# A three-helix minibinder against a bacterial DUF2089 domain-containing protein

The starting design was an 82-residue minibinder whose three helices lay against two helices of a bacterial DUF2089 domain-containing protein and the loop joining them. All structures and binding outcomes described here came from computational prediction, not from measurement.

Target sequence: MPPAHANHPLLSLDQEDLDLIMALVLEGSSLKGLASRMGVSYPTIRSRLDRVIDRLREALEGRQPDPLREMLADLVDRGQLNGNLARRILTVADDRSQLDQHTDRGTT

Starting design: SPISPEEAEDDAREMVENMLETYSAEEVERGIDDLIEAIEEELRRAEAAGGSEEDREDAQQARALLRILFAGRRMIRELIAQ

Structure prediction before any mutation:
Amino acid sequence: MPPAHANHPLLSLDQEDLDLIMALVLEGSSLKGLASRMGVSYPTIRSRLDRVIDRLREALEGRQPDPLREMLADLVDRGQLNGNLARRILTVADDRSQLDQHTDRGTT
Amino acid sequence: SPISPEEAEDDAREMVENMLETYSAEEVERGIDDLIEAIEEELRRAEAAGGSEEDREDAQQARALLRILFAGRRMIRELIAQ
């Protein structure tokens, strides 16, 4: 029996991510309500949701998961890296990747 | 409060083990190398800007993060070399 949603992008997420989305929908999209129900802080829930959104966007765009982004997300979630700094680091990393793709062959 | 060497080793090990659930060792190494380079560039910017409390805090976090990443790079390179 094929599942009706076998190719749905949400199904590319692991069970923990899917459970978070389900719980958020059941709380009527209230992150504060979700944090209260789960007994965690609002910043914790916000960080977890941001990570799920990033993975979902990557699945929708057909991009492969990027270990750099995953490492940064984990450090922010654990409170070891400021979110603003993480975004600046990602911007630097993305700029370096874009320059490598469009730069003429250099000389040394 | 700077991260201790033991904390950096523990954080690096957990990070590397998590990444290896999804990525090859070579992909993890490439990701760590790319991240180190980006952080080192951001650290140079923050130190050159100088003076602000936010820039100093960012530089401190960047240095702590580099300690974790250097430990992780060593671990992944040892794994690749067997």

The binder's first helix set Met15 and Met19 against target Met71, and Tyr23, in the following loop, covered target Pro65 to Pro67. Its second helix laid Leu35, Ala38 and Ile39 along a hydrophobic strip that included target Leu68, Leu72, Ile89 and Val92, while nearby glutamates paired with target Arg88 and Arg96. Its third helix brought Leu65 to target Leu75 and Leu81.

Each mutant was made from the best design so far, called the reference, and compared with it. Swaps are always in the binder.

## The proline patch and the second helix

For Y23F/A46I, the predicted change in binding was a large increase. Binder Phe23 gave up the tyrosine's hydrogen bond to the backbone of target Asp66, but stayed against Pro65, Asp66 and Pro67 and also reached Glu70. Binder Ile46 grazed target Leu85 and Arg88, where alanine had made no lasting contact. Extra nonpolar contact at either site may have helped, and the double mutant became the reference.

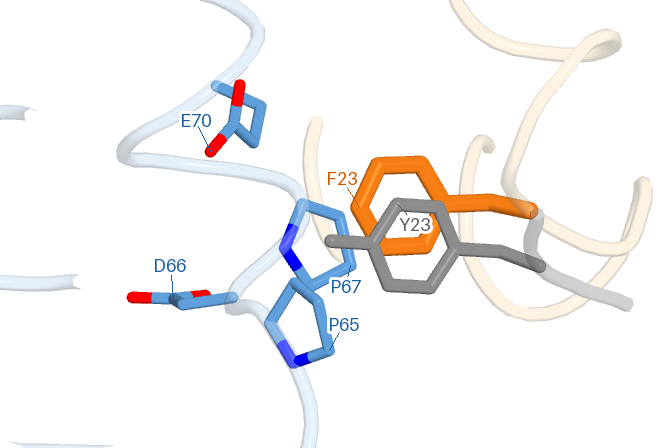
Y23F beside target Pro65, Asp66, Pro67 and Glu70, with the old side chain gray, the new one orange and target residues blue. Only one of the repeated predictions is pictured each time, with dashes for its possible hydrogen bonds; the text goes by what most predictions agree on, which may be fewer bonds.

By the model's reckoning, N18R/I32M/D34W/E42V was a weaker binder than the reference. Binder Arg18 turned a hydrogen bond with target Asp74 into a salt bridge, but sat near the like charge of target Arg78. Binder Met32 stayed on target Met71, and the new tryptophan reached target Ser97. Binder Val42 touched target Ile89 and Val92 but could not pair with Arg88, and binder Glu41 lost its bridge to target Arg96. The lost charge pairs plausibly outweighed the gains, which included a bridge from binder Asp55 to target Arg88.

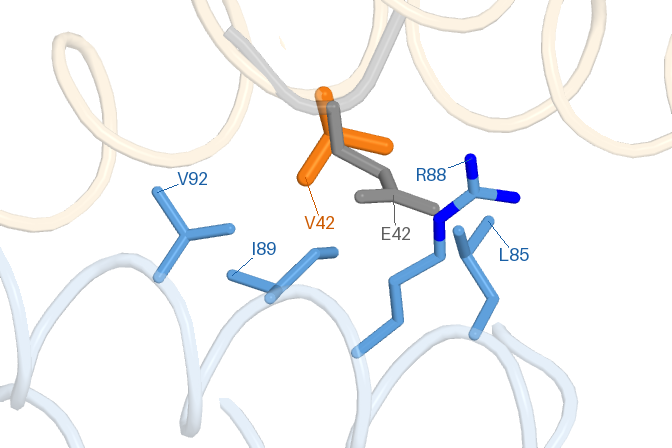
E42V among target Leu85, Arg88, Ile89 and Val92.

Computed scoring of G31W/A62F placed it far below the reference. Binder Gly31 had lain just within reach of target Pro67, Leu68 and Met71, and binder Ala62 had skimmed target Leu85. The mutant could not be placed reliably on the target, perhaps because one or both sites lacked room for an aromatic ring.

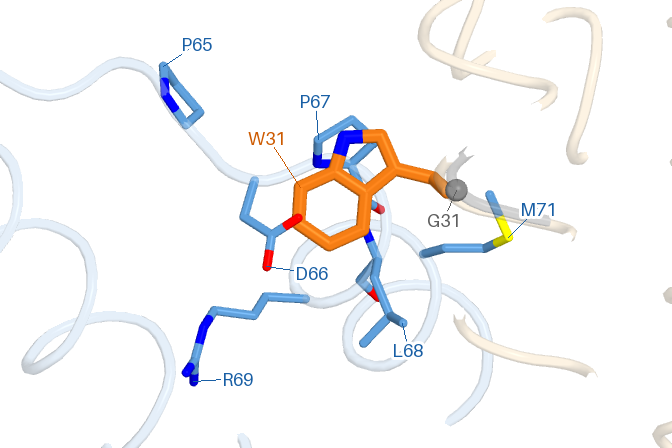
G31W laid onto the earlier design's pose, near target Pro67, Leu68 and Met71.

For A38V, predicted binding was essentially unchanged. Binder Val38 kept the alanine's contacts with target Val92 and Ala93 and added Ile89. The strip seemed to accept a slightly larger side chain without rewarding it, and alanine stayed.

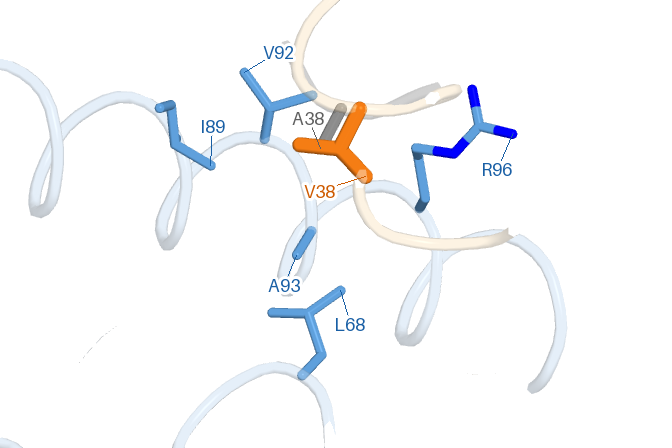
A38V facing target Ile89, Val92, Ala93 and Arg96.

## The first and third helices around the target's loop

The model rated D11I/N18K/F23Y/A64N a stronger binder than the reference. Binder Ile11 replaced a hydrogen bond to target Gln80 with packing, and binder Lys18 formed a salt bridge with target Asp74 where asparagine had hydrogen-bonded. The restored Tyr23 hydrogen-bonded to target Glu70, while binder position 64 remained out of contact. Binder Ile68 also settled against target Leu75 and Gln80, suggesting a closer fit around the loop. No swap could be credited alone, and all four were carried forward.

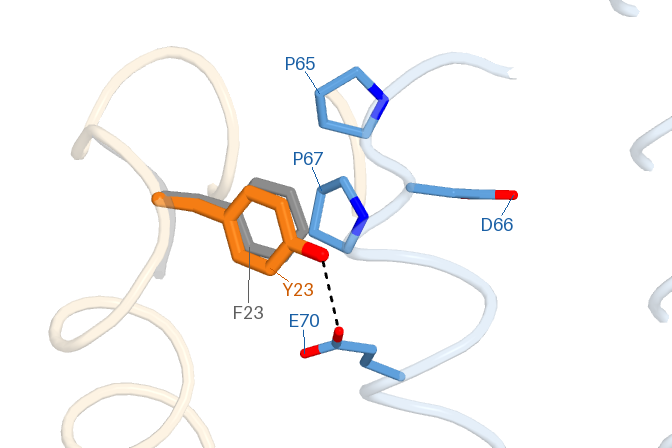
F23Y with target Pro65, Asp66, Pro67 and Glu70, the old binder laid onto the new pose.

Scoring of L65W put its predicted binding far below the reference. Leucine had touched target Leu75 and Leu81, and tryptophan additionally reached Leu72, Val76, Leu85 and Ile89. However, binder Gln61 lost its hold on target Leu81 and the Asn82 backbone, and binder Ile68 left target Gln80. The bulky indole probably wedged the third helix away from the loop, gaining contacts at its neighbors' expense.

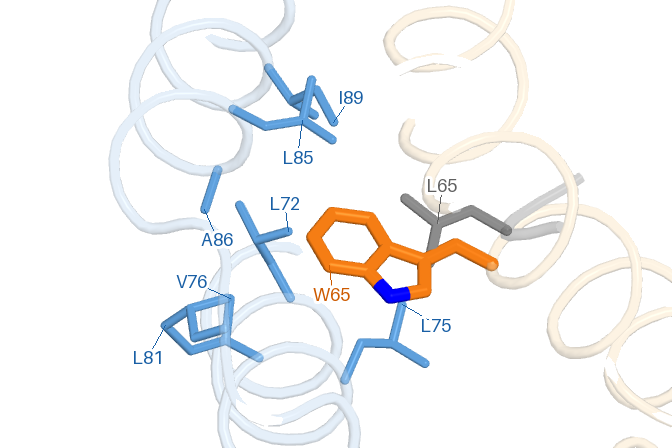
L65W among target Leu72, Leu75, Val76, Leu81, Leu85 and Ile89.

For E14W/T22W, the computed change in binding was a decrease. Binder Trp14 lay against target Asp74 and Arg78, replacing the glutamate's salt bridge to that arginine. Binder position 22 found no stable partner before or after. The cost may have come from the missing charge pair or from lost packing elsewhere, as binder Tyr23 and Ile68 parted from target Asp66 and Leu75, respectively.

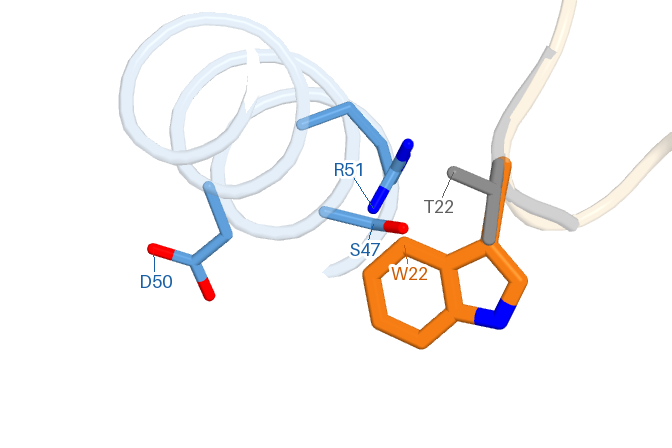
T22W with target Ser47, Asp50 and Arg51, the old binder laid onto the new pose.

By the model's estimate, D58L/I68V bound more weakly than the reference. Binder Asp58 had hydrogen-bonded to target Asn82, rested on Leu85 and paired with Arg88, whereas leucine merely brushed this largely polar patch. The shorter binder Val68 no longer reached target Leu75 or Gln80. Either loss along the third helix could have mattered.

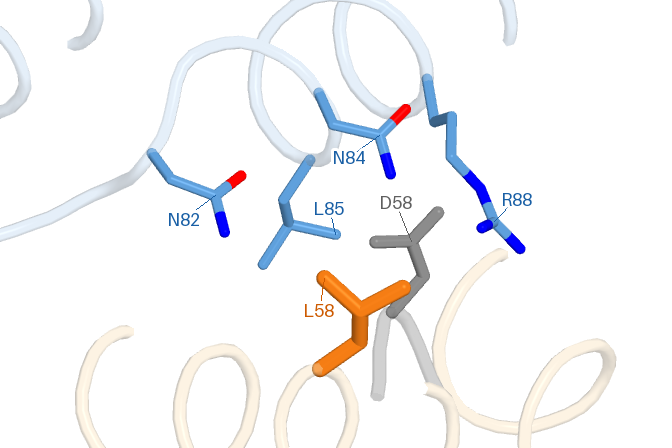
D58L beside target Asn82, Asn84, Leu85 and Arg88.

## The hydrophobic strip and its polar rim

Computed scoring of A38V/F70Y left it far below the reference. Binder Val38 again added target Ile89, while binder position 70 stayed off the interface. Binder Glu41 lost target Val92 and Arg96, and binder Glu42 lost target Ile89. Since A38V alone had been neutral in an earlier reference, suspicion fell on F70Y or the combination, though no direct contact explained a role for the tyrosine.

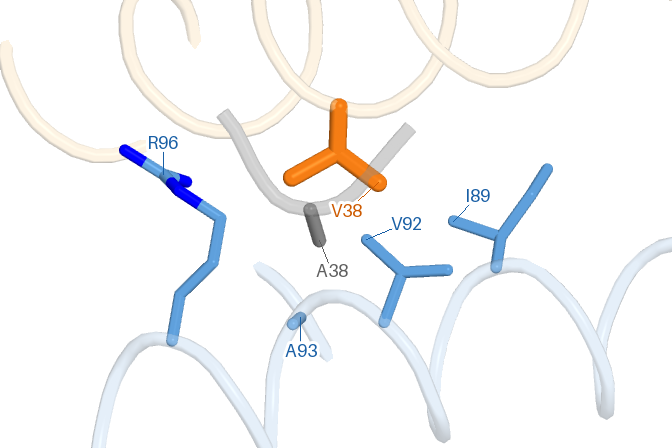
A38V with target Ile89, Val92, Ala93 and Arg96.

For L35I/I36E/E42Y/L65F, the prediction was a large decrease in binding. Binder Ile35 kept target Leu68 and added Met71, while binder position 36 gained a charge but no target partner. Binder Tyr42 traded a salt bridge with target Arg88 for packing on it and Leu85. Binder Phe65 spread to target Leu72 and Ile89, and binder Asp58 and Gln61 each lost a hydrogen bond to target Asn82. This resembled the crowding inferred for L65W, although the four swaps could not be separated.

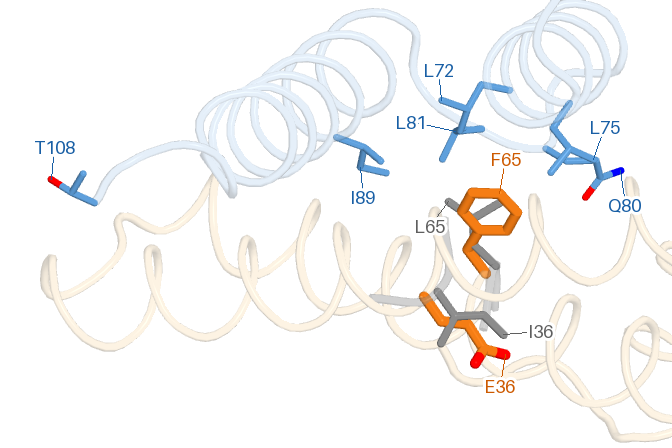
L65F and I36E, with target Leu72, Leu75, Gln80, Leu81, Ile89 and Thr108.

The model judged E27D about as good a binder as the reference, which was retained. Both acids, early in the second helix, only grazed target Pro67, so their length apparently mattered little.

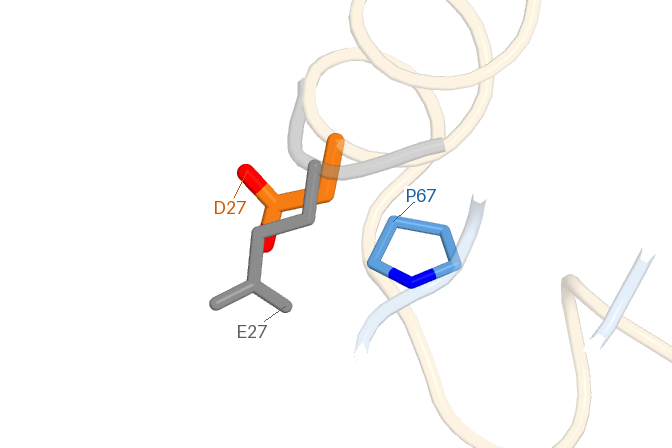
E27D next to target Pro67.

Scoring of E14S/I80S placed its predicted binding level with the reference. Binder Ser14 hydrogen-bonded to target Arg78 in place of the salt bridge, and binder position 80 made no lasting contact in either form. A neutral polar partner seemed sufficient for this arginine, but neither swap was kept.

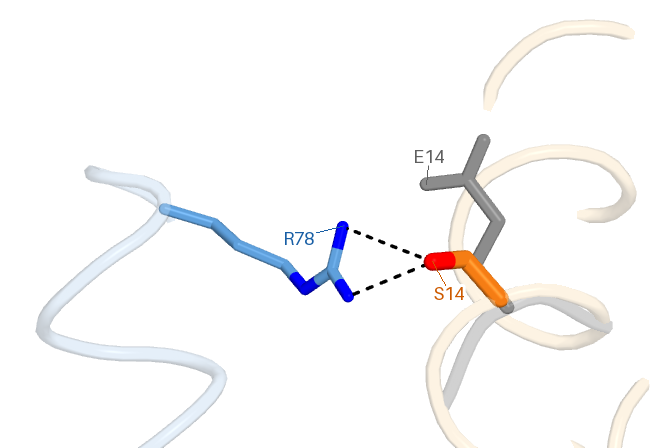
E14S opposite target Arg78.

For D34W/L35D/I36S/Q61V, computed binding fell sharply, and no dependable bound arrangement emerged. Binder Leu35 had rested on target Leu68, which binder Asp34 only skimmed, while binder Ile36 had no steady target partner. Binder Gln61 had packed against target Leu81 and hydrogen-bonded to Asn82. Placing a charge on the hydrophobic strip and removing the glutamine's amide were both plausible causes.

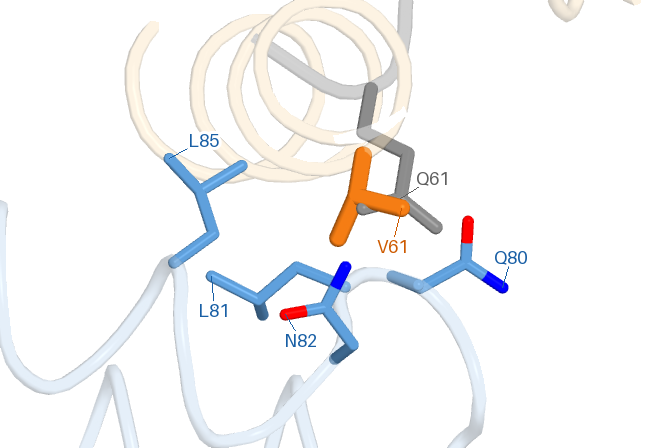
Q61V laid onto the earlier design's pose, with target Gln80, Leu81, Asn82 and Leu85.

## The leucine cluster and the adjoining loop

By the model's reckoning, L65A was a stronger binder than the reference. Binder Ala65 kept target Leu81 and let go of Leu75. Elsewhere, binder Ile11 gained packing on target Arg78, while binder Lys18 lost its bridge to target Asp74. The contacts alone did not explain the gain, but a small side chain may have let the helices seat with less strain. This mutant became the reference.

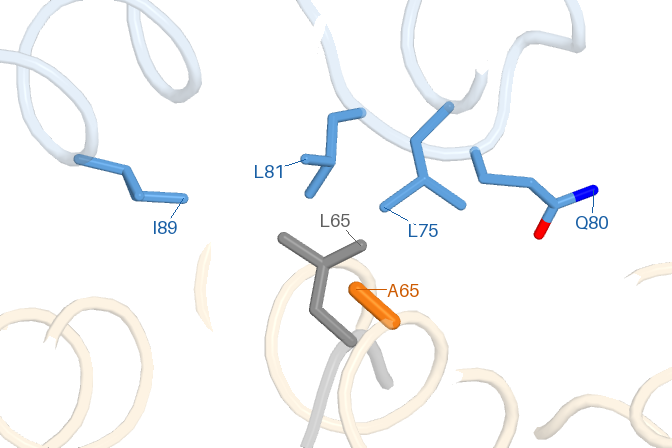
L65A among target Leu75, Gln80, Leu81 and Ile89.

Computed scoring of E6R/I11L/E14S/I39T set it level with the reference, which stayed in place. Binder Arg6, like the glutamate before it, lay out of contact, and binder Leu11 kept target Gln80 but lost Arg78. Binder Ser14 again hydrogen-bonded to that arginine, and binder Thr39 preserved the packing on target Ile89. The bridge from binder Lys18 to target Asp74 returned, so small gains and losses may have cancelled.

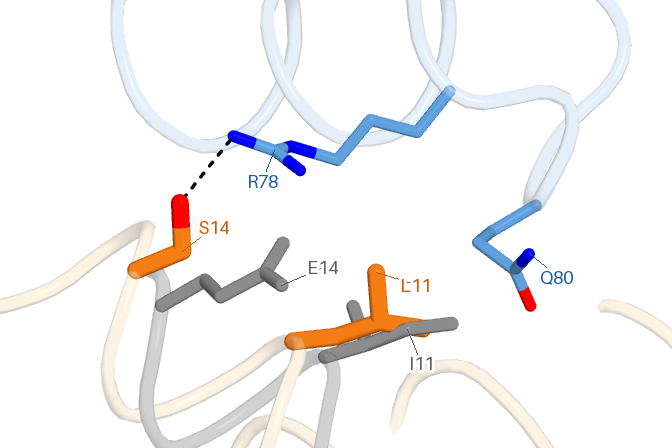
I11L and E14S beside target Arg78 and Gln80.

For D34L/A65F, the predicted change in binding was a decrease. Binder Leu34 made fuller contact with target Leu68 than aspartate had, and binder Phe65 reached target Leu72 and Leu75 as well as Leu81. Binder Lys18 regained target Asp74, but binder Ile68 lost target Leu75. Crowding at position 65 again fitted the result, though D34L could have contributed.

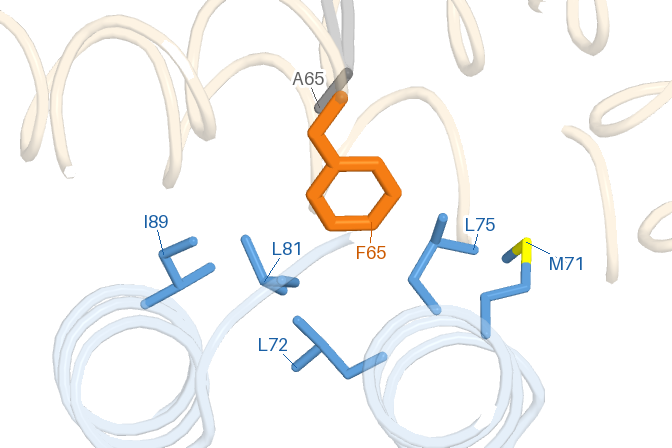
A65F among target Met71, Leu72, Leu75, Leu81 and Ile89.

## The interface as a whole

The best design of the series carried D11I/N18K/A46I/A64N/L65A. Its interface was modelled with confidence, and its predicted binding ranked far above that of the start.

Final design: SPISPEEAEDIAREMVEKMLETYSAEEVERGIDDLIEAIEEELRRIEAAGGSEEDREDAQQARNALRILFAGRRMIRELIAQ

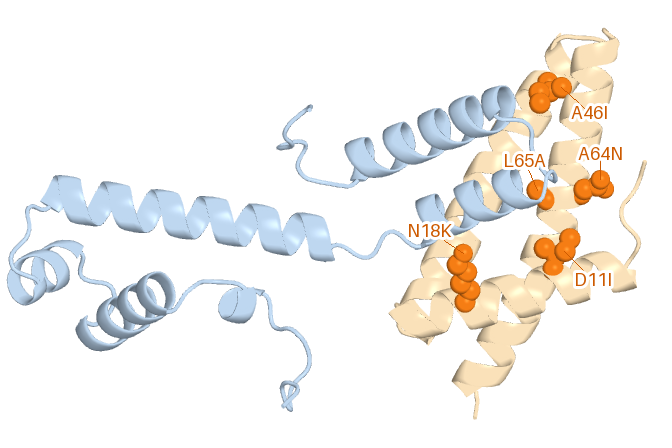
The whole final complex, with the target pale blue, the binder pale orange and side chains that differ from the start as orange spheres.

The predictions favored a nonpolar core, with binder Met15, Met19, Ile32 and Leu35 around target Met71, binder Ala38 and Ile39 on target Val92 and Ile89, and an aromatic ring at binder position 23 over the prolines. Acids at binder positions 37, 41, 42 and 58 met target Arg96 and Arg88, while glutamate or serine at position 14 served target Arg78. At the target's loop, the favored arrangement combined hydrogen bonds from binder Asp58 and Gln61 with packing from binder Ile11 and Ile68.

The clearest preference was at binder position 65, where alanine ranked above leucine and tryptophan far below it, despite touching more of the target. Less directly, mutants with several swaps argued against aromatic bulk at binder positions 31 and 62, a charge at 35, a shorter side chain at 68, and removal of the acids at 42 and 58.